# Fitting an antibody to a U-box domain

How does an antibody cover exposed hydrophobic side chains while satisfying the polar groups that lie among them? That is the problem posed by this mostly loop-built site on the U-box domain of putative U-box domain-containing protein 58 from Arabidopsis thaliana.

Target: QPPSSFFCPITQEVMKDPHFAADGFTYEAESIRKWLSTGHQTSPMTNLRLSHLTLVPNRALRSAIEELV

Starting antibody Fv: VH: QITLKESGPTLVKPTQTLTLTCTFSGFSLSDDFVGVSWIRQPPGKALEWLASIRWNDVKRNNPSLKSRLTVTKDTSKNQVVLTMTNMDPVDTATYYCARGDFEAAGPGWFDIWGQGTLVTVSS VL: DIQMTQSPSSLSTSVGDRVTITCRASQDNRFRMAWYQQKPGKAPKLLIYALSNLASGVASRFSGSGSGTDFTFTISSLQPEDVATYFCQQADPDSVTFGQGTKLEIK

Folding the sequences together gives this model.
């Protein structure tokens, strides 16, 4: 079983393209972008307003996930 | 108005399989960021989460009951079905279905609940 | 699996009093705490989600706070309609667990 940190909090599927959001959580990039594009400016995890909307690739987690193949 | 309602047998014998249906209205599992979960409560005891199914067909079962539980959805009928095998008297409880809407409350929370259905397991 | 220890198990107090109920998680749950109200014969009602957010239509006398493993639910001024059992809940990607409940009564 993959570690729980490999799963997107939004989709609950293993991430392919994990990205950090301003709330300190990592999400599947496509899913967090969809959340933000529908007008939400809040964390899906905390429902608090995000300080910024910039998403940053989580390269270490991506590498760890890719090794699971 | 958003509603959920549990239906199924109220009396089940030990070893039988329980099948409960949650019929809901006012939302659809074809909508993004929404899910339906099953939670039970034995008389006078704590709530216990059983299983969840989300709009993207991702399913999660309580690990302590994993092999006994199956959850499925029929989006066209606005239904979610729970199947629980090998029932035992300790499984006597009120069974609820509940919605989790990310916009209303975020992931992992249950913002709207059905009224519940009492299922008694006895010989 | 994260265990929730809720206290007290029961509480009897007067209208207008401040009520405090606590939950302790066995591990840090990263602010993913909720509180529910359940009246006899009824389904639970969500009051507080994601630590401190009021659910829609919930009175402002209810609040939630906490950090790490220690979480507090407060009713600032108890009303007669608040007689109920209250539950905490954590949500982890792999599991959902609830506290054992606190029965709140009015003297």
């Amino acid at each position: 079983q993959p570690p729980s940190s490999f799963f997107c909090p939004i989709t609950q599927e293993v991430m392919k393209d994990p990205h950090f959001a301003a709330d300190g959580f990592t999400y599947e990039a496509e899913s967090i972008r969809k959340w933000l594009s529908t007008g939400h400016q809040t964390s899906p995890m905390t429902n608090l307003r995000l300080s910024h909307l910039t998403l940053v690739p989580n390269r270490a987690l991506r590498s760890a996930i890719e090794e699971l193949v | 108005q958003i509603t959920l309602k549990e239906s199924g047998p109220t009396l089940v014998k030990p070893t039988q399989t329980l099948t409960l249906t949650c019929t809901f209205s006012g939302f659809s599992l074809s909508d993004d960021f929404v899910g339906v979960s099953w939670i039970r409560q034995p008389p006078g005891k704590a709530l216990e989460w059983l299983a969840s199914i989300r709009w993207n067909d991702v399913k999660r079962n309580n690990p302590s009951l994993k092999s006994r539980l199956t959850v499925t959805k029929d989006t066209s009928k606005n239904q979610v079905v729970l199947t629980m095998t090998n029932m035992d008297p300790v499984d006597t409880a009120t069974y609820y279905c509940a919605r989790g809407d990310f916009e209303a409350a975020g992931p992992g929370w249950f913002d709207i609940w059905g009224q519940g259905t009492l299922v008694t397991v006895s010989s | 699996d994260i265990q929730m220890t809720q206290s007290p198990s029961s509480l009897s107090t007067s209208v207008g009093d401040r009520v405090t109920i606590t939950c302790r998680a066995s591990q840090d749950n990263r602010f993913r705490m909720a509180w529910y109200q359940q009246k006899p014969g009824k389904a639970p009602k969500l009051l507080i989600y994601a630590l401190s957010n009021l659910a829609s239509g919930v009175a402002s006398r209810f609040s939630g706070s906490g950090s790490g493993t220690d979480f507090t639910f407060t009713i600032s001024s108890l009303q007669p309609e608040d007689v109920a059992t209250y539950f905490c809940q954590q949500a982890d990607p792999d599991s959902v667990t609830f506290g054992q409940g606190t029965k709140l009564e009015i003297k």

Every structure here is modelled, and every effect on binding reflects a computed assessment of the interface, with nothing measured. Numbering is sequential along each chain, and antibody residues are marked heavy or light.

At the start, heavy Phe33 and Phe102 cover target Ile10 and Trp35, while CDR-H2 runs along target Ile10 to Glu13. The light chain meets target Phe25 and the loop from Met45 to Asn47. This design is the current lead until a mutant outscores it.

## CDR-H2 and its neighbouring loops

What happens with heavy N56Y + light P93K?

Result: The mutant scores below the current lead. Heavy Asn56 normally hydrogen-bonds to the backbone of target Thr11, and light Pro93 grazes target Gln12. The mutant cannot be placed reliably, so a loss of that bond is only a possible explanation.

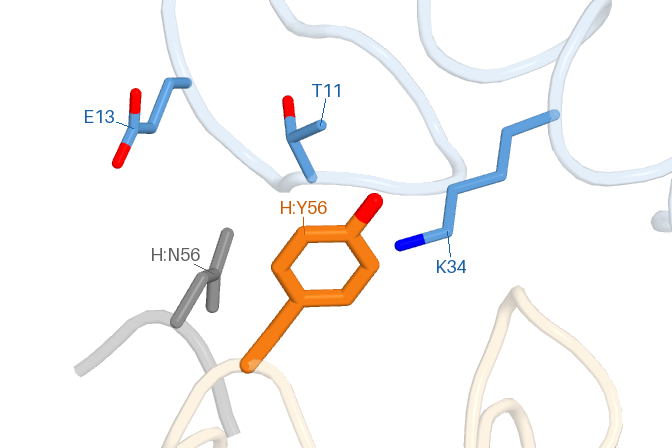
Heavy N56Y near target Thr11, Glu13 and Lys34, with the old side chain gray, the new one orange and target residues blue. Each close-up shows one of several predicted models, with close polar atoms joined by dashes; the text counts only contacts that most of the models share.

How does heavy R60Q + E103L + G106M fare?

Result: Predicted binding is weaker. In the lead, heavy Arg60 bonds to the backbone of target Gln12, heavy Glu103 rests against target His40, and heavy Gly106 brushes target Pro44. The new arrangement is too uncertain to show which change matters.

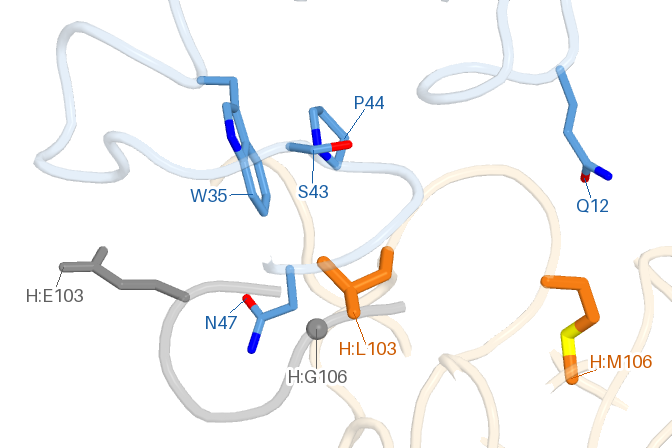
Heavy E103L + G106M, with the old binder overlaid on the new pose, among target Gln12, Trp35, Pro44 and Asn47.

What about three smaller residues, heavy R54N + F102I + A105G?

Result: The mutant scores about level, so the lead stays. Heavy Asn54 bonds to target Gln12 as arginine does, but gives up the bond to the Ile10 backbone. Heavy Ile102 still covers target Ile10 and Trp35 and adds Pro44, which heavy Gly105 skims. Nearby losses, including heavy Glu103 against target His40, may offset the gains.

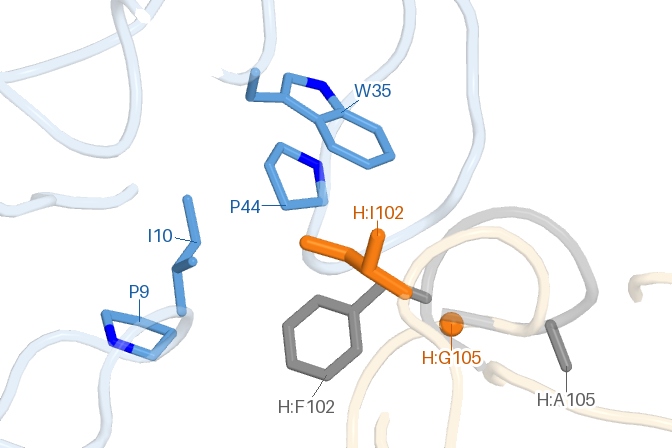
Heavy F102I + A105G beside target Pro9, Ile10, Trp35 and Pro44.

Where does heavy R54K + V58K + G106S land?

Result: It scores below the lead, with no dependable placement. Heavy Arg54 originally bonds to both target Ile10 and Gln12, and heavy Val58 lies against target Gln12 and Glu13. Lysine keeps arginine's charge but lacks its broad, flat array of hydrogen-bond donors, which may contribute.

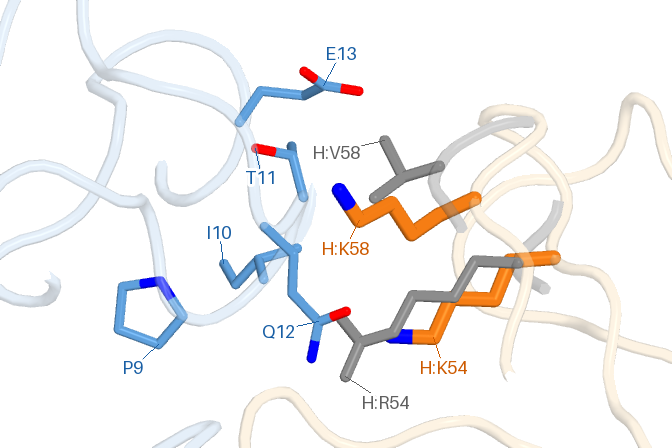
Heavy R54K + V58K along target Pro9 to Glu13.

## The light-chain edge and the hydrophobic centre

What follows from light R30V + A50L?

Result: This mutant is predicted to bind more weakly. In the lead, light Arg30 leans on target Phe25 and light Ala50 sits against target Thr46. Valine might fall short, or leucine might crowd the loop, but the modelled complex is too doubtful to tell.

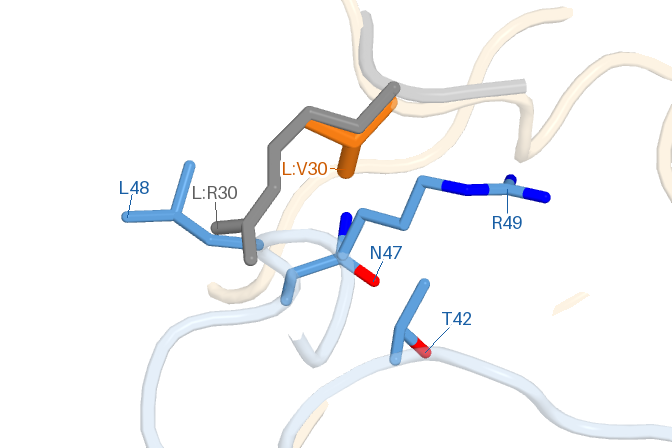
Light R30V, with the old binder overlaid on the new pose, near target Thr42, Asn47, Leu48 and Arg49.

How does the site respond to heavy V58K + heavy A104Y + light N53Y?

Result: The combination scores below the lead, and its position on the target is unresolved. Light Asn53 ordinarily bonds to the backbone of target Thr46, whereas heavy Ala104 has no stable partner. A bulky tyrosine probably cannot reproduce that short amide's geometry.

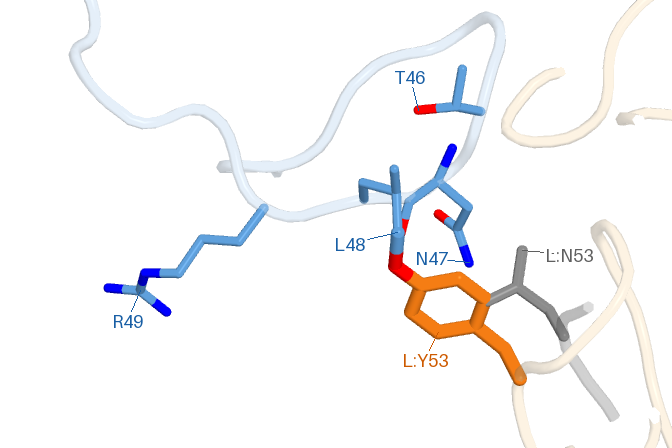
Light N53Y beside target Thr46 to Arg49.

What do you expect from heavy D32P + R54K + F102A?

Result: Computed binding weakens, and no trustworthy complex emerges. Proline cannot make the salt bridge that joins heavy Asp32 to target Lys34, and alanine lacks the bulk that heavy Phe102 lays over target Ile10 and Trp35. Either could matter, as could replacing heavy Arg54.

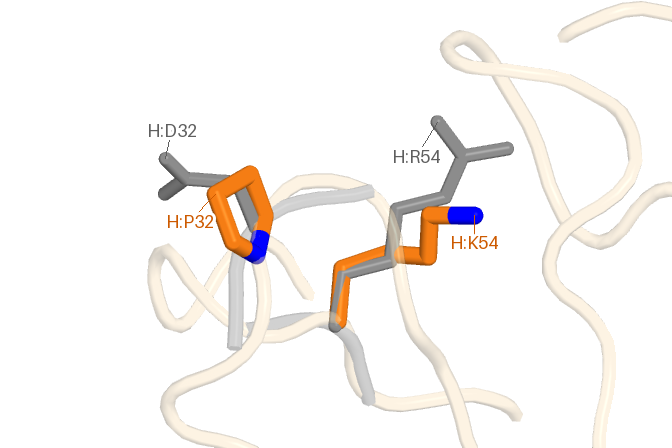
Heavy R54K + D32P, with the old binder overlaid on the new pose and no target residue near enough to draw.

And from heavy D101N + heavy F102I + light F31Y?

Result: The mutant scores far above the current lead and replaces it. Heavy Ile102 keeps contact with target Ile10 and Trp35, and light Tyr31 reaches target Met45, where phenylalanine has no steady partner. Heavy D101N removes a charge without engaging the target. Since F102I also appears in a level-scoring mutant, the gain may depend on its companions.

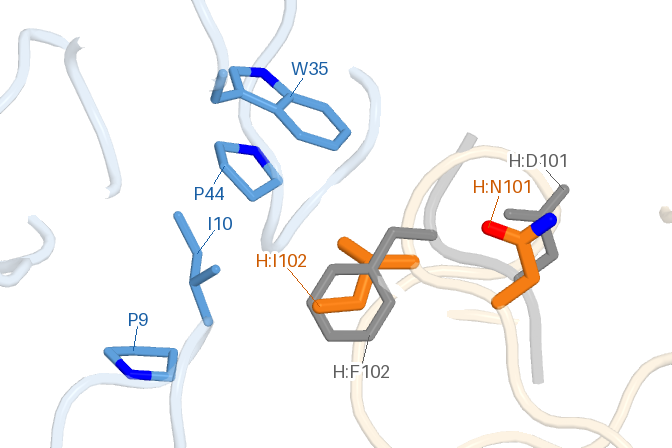
Heavy F102I + D101N with target Pro9, Ile10, Trp35 and Pro44.

## Around target Gln12

What does light N29E + V96Y do?

Result: It scores below the new lead. Light position 29 stays out of contact, and light Tyr96 only grazes target Gln12. Light Pro93 loses its contact with that glutamine, while light Tyr31 shifts from target Met45 to Phe25 and Thr46. The added ring may disturb its neighbours for little return.

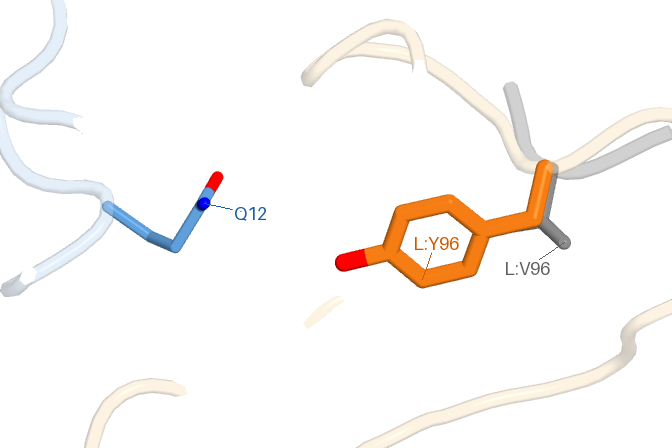
Light V96Y beside target Gln12.

How does heavy R54N + light D92S + light D94L compare?

Result: It is predicted to bind more tightly and becomes the current lead. Heavy Asn54 bonds to target Gln12 in place of arginine's bond to the Ile10 backbone. Light Leu94 settles against target Ser4 and Phe7, where aspartate merely brushes Gln1, and light Ser92 makes no lasting contact. An amide pairing with an amide and a leucine covering a ring are both plausible contributors.

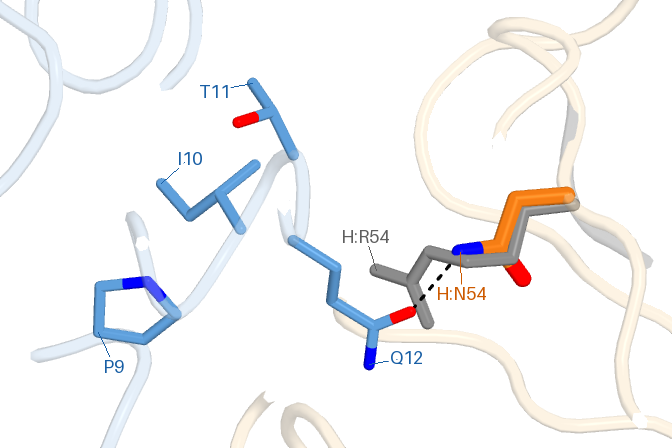
Heavy R54N with target Pro9, Ile10, Thr11 and Gln12.

What if CDR-H2 now carries heavy N54K + W55Y + V58K?

Result: The mutant scores below the lead. Heavy Lys54 trades the bond to target Gln12 for one to the Ile10 backbone, and heavy Lys58 touches target Glu13 but no longer Gln12. Heavy Tyr55 scarcely reaches target Ile10, which tryptophan covers, so poorer burial may be part of the cost.

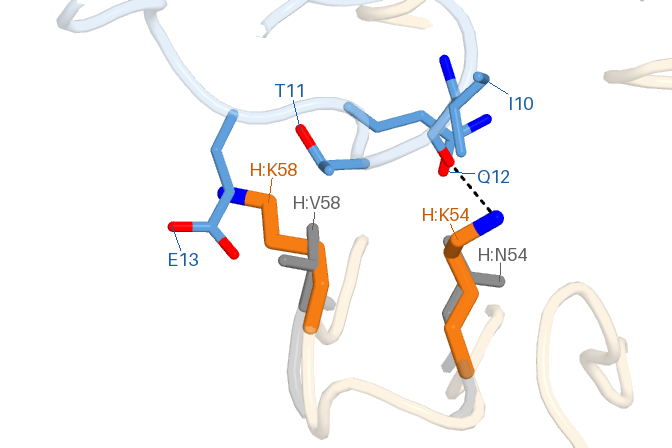
Heavy V58K + N54K along target Ile10 to Glu13.

## CDR-H3 and the light-chain loops

What comes of heavy I102L + light N29Y + light M33L?

Result: Weaker binding is predicted. Heavy Leu102 retains target Ile10 and Trp35 and even adds Pro44, while neither light position engages the target before or after. Heavy Glu103 loses a hydrogen bond to target His40, but light Arg30 gains one to the backbone of target Asp23. The contacts give no clear explanation.

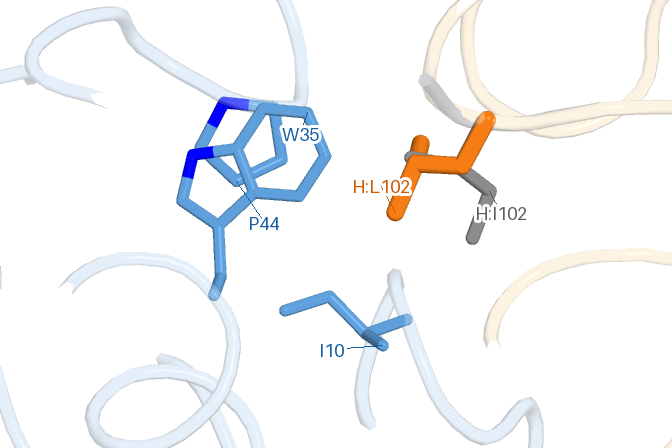
Heavy I102L against target Ile10, Trp35 and Pro44.

Where would you place heavy W109A + light N29E?

Result: The pair scores above the current lead and is carried forward. Light Glu29 bonds to target Ser4, which asparagine does not reach. Heavy position 109 has no steady target contact in either form, yet heavy Ile102 gains target Pro44 and light Pro93 gains target Ser4. Because the earlier N29E mutant lacks the Ser4 bond, it seems to depend on the surrounding residues.

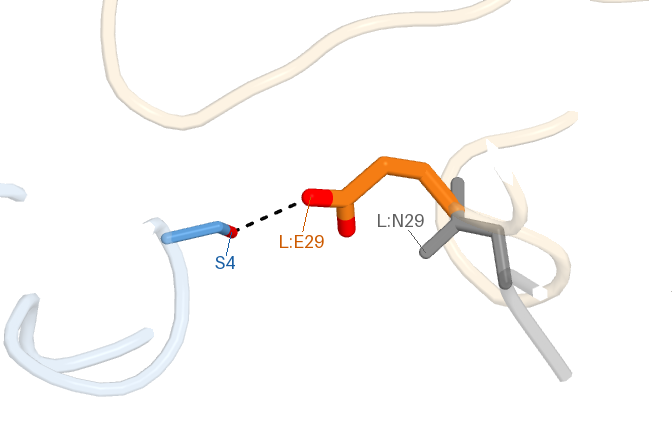
Light N29E beside target Ser4.

What is the effect of light R32F + P93I?

Result: The mutant is expected to bind more weakly. Light Phe32 abandons arginine's contact with target Met45. Light Ile93 lies against target Phe7 and Gln12, but loses proline's contact with Ser4 and the hydrogen bond from its own backbone to Gln12. Proline's rigid ring may help orient that backbone.

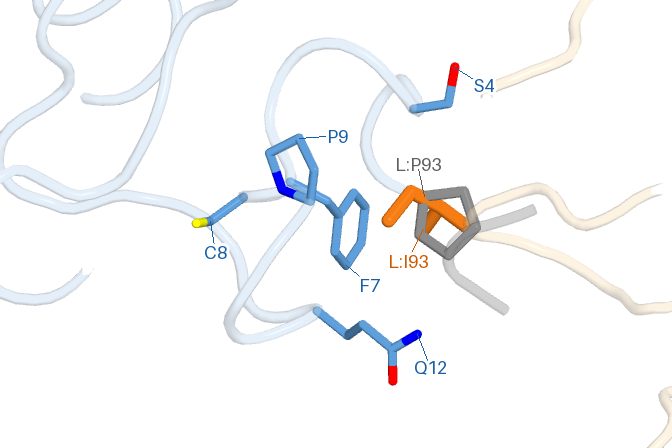
Light P93I among target Ser4, Phe7, Pro9 and Gln12.

## The polar rim

How about heavy V58K + light E29Y + light S52R?

Result: Predicted binding is essentially unchanged, and the lead is retained. Heavy Lys58 touches target Gln12 as well as Glu13, light Tyr29 replaces the bond to target Ser4 with packing, and light position 52 remains uninvolved. V58K is therefore tolerable here, a caution against blaming it for earlier declines.

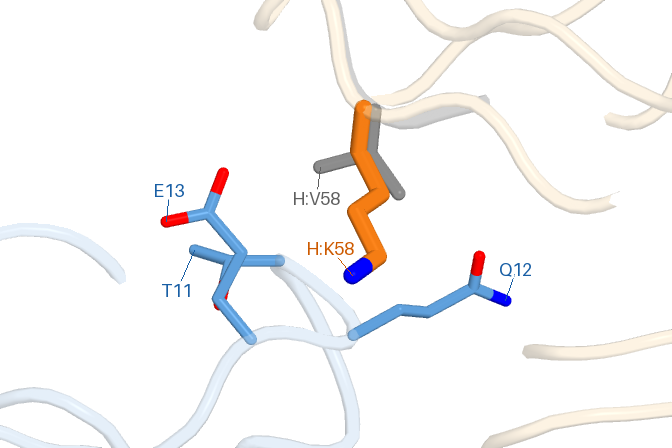
Heavy V58K near target Thr11, Gln12 and Glu13.

What does heavy I102L + heavy E103D + light N53Y bring?

Result: It scores below the lead. Heavy Leu102 keeps isoleucine's partners, while the shorter heavy Asp103 bonds to target His40 without resting against it. Light Tyr53 reaches target Leu48 and the Asn47 backbone but gives up the Thr46 backbone, and light Tyr49 loses its bond to target Asn47. The altered polar network may outweigh the added packing.

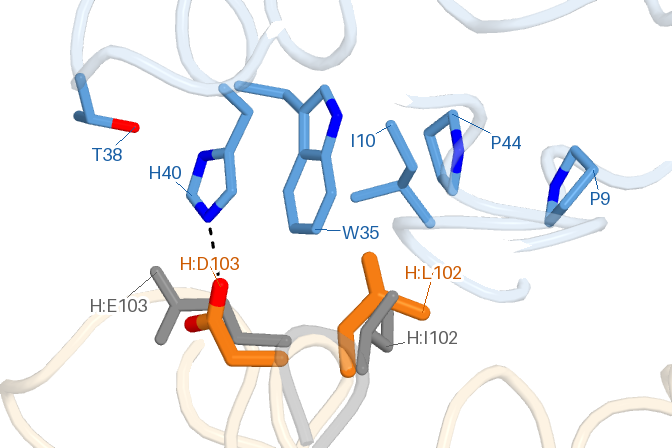
Heavy I102L + E103D with target Ile10, Trp35, His40 and Pro44.

How does heavy E103N + light Y31I + light N53Q turn out?

Result: It scores on a par with the lead, which stays. Heavy Asn103 keeps the bond to target His40, and light Gln53 keeps the one to target Asn47, though not Thr46. Light Ile31 loses tyrosine's contacts with target Phe25, Met45 and Thr46. The contacts do not explain why this costs so little.

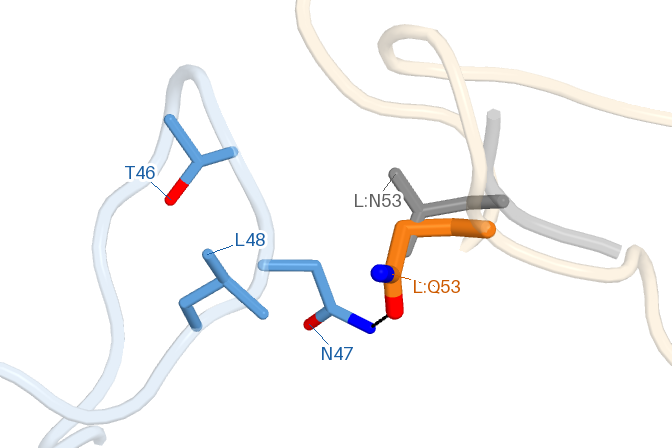
Light N53Q beside target Thr46, Asn47 and Leu48.

## The whole interface

The best design carries heavy R54N + D101N + F102I + W109A and light N29E + F31Y + D92S + D94L. It scores far above the start, with a confidently predicted interface.

Final design: VH: QITLKESGPTLVKPTQTLTLTCTFSGFSLSDDFVGVSWIRQPPGKALEWLASINWNDVKRNNPSLKSRLTVTKDTSKNQVVLTMTNMDPVDTATYYCARGNIEAAGPGAFDIWGQGTLVTVSS VL: DIQMTQSPSSLSTSVGDRVTITCRASQDERYRMAWYQQKPGKAPKLLIYALSNLASGVASRFSGSGSGTDFTFTISSLQPEDVATYFCQQASPLSVTFGQGTKLEIK

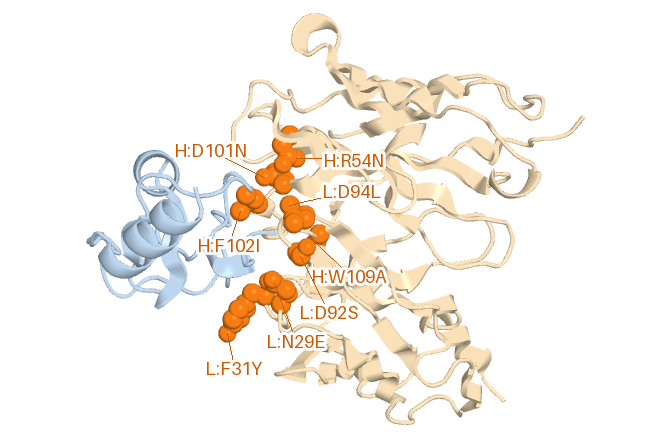
The final complex, with the target pale blue, the binder pale orange and side chains that differ from the start as orange spheres.

What does this target want? Every mutation is tested in company, so preferences at single positions are inferences. At the centre, the predictions favor hydrophobic cover for target Ile10, Trp35 and Pro44, supplied by aromatic heavy Phe33 and Trp55 and branched heavy Ile102. Light Leu94 and Pro93 cover target Phe7, while light Arg32 and Tyr31 meet target Met45, though that tyrosine appears replaceable.

Around these patches, they favor polar partners of suitable reach: heavy Asp32 for target Lys34, short amides at heavy 54 and 56 for target Gln12 and Thr11, and heavy Arg60 for the Gln12 backbone. Glutamate or asparagine at heavy 103 suits target His40, and an amide at light 53 suits target Asn47. Heavy 58 and light 29 look more permissive.

The predictions disfavor combinations containing lysine at heavy 54, leucine or alanine at heavy 102, or tyrosine at light 53. They also favor leaving heavy Gly106 and light Pro93 alone, perhaps because these residues shape the loops that present the contacts.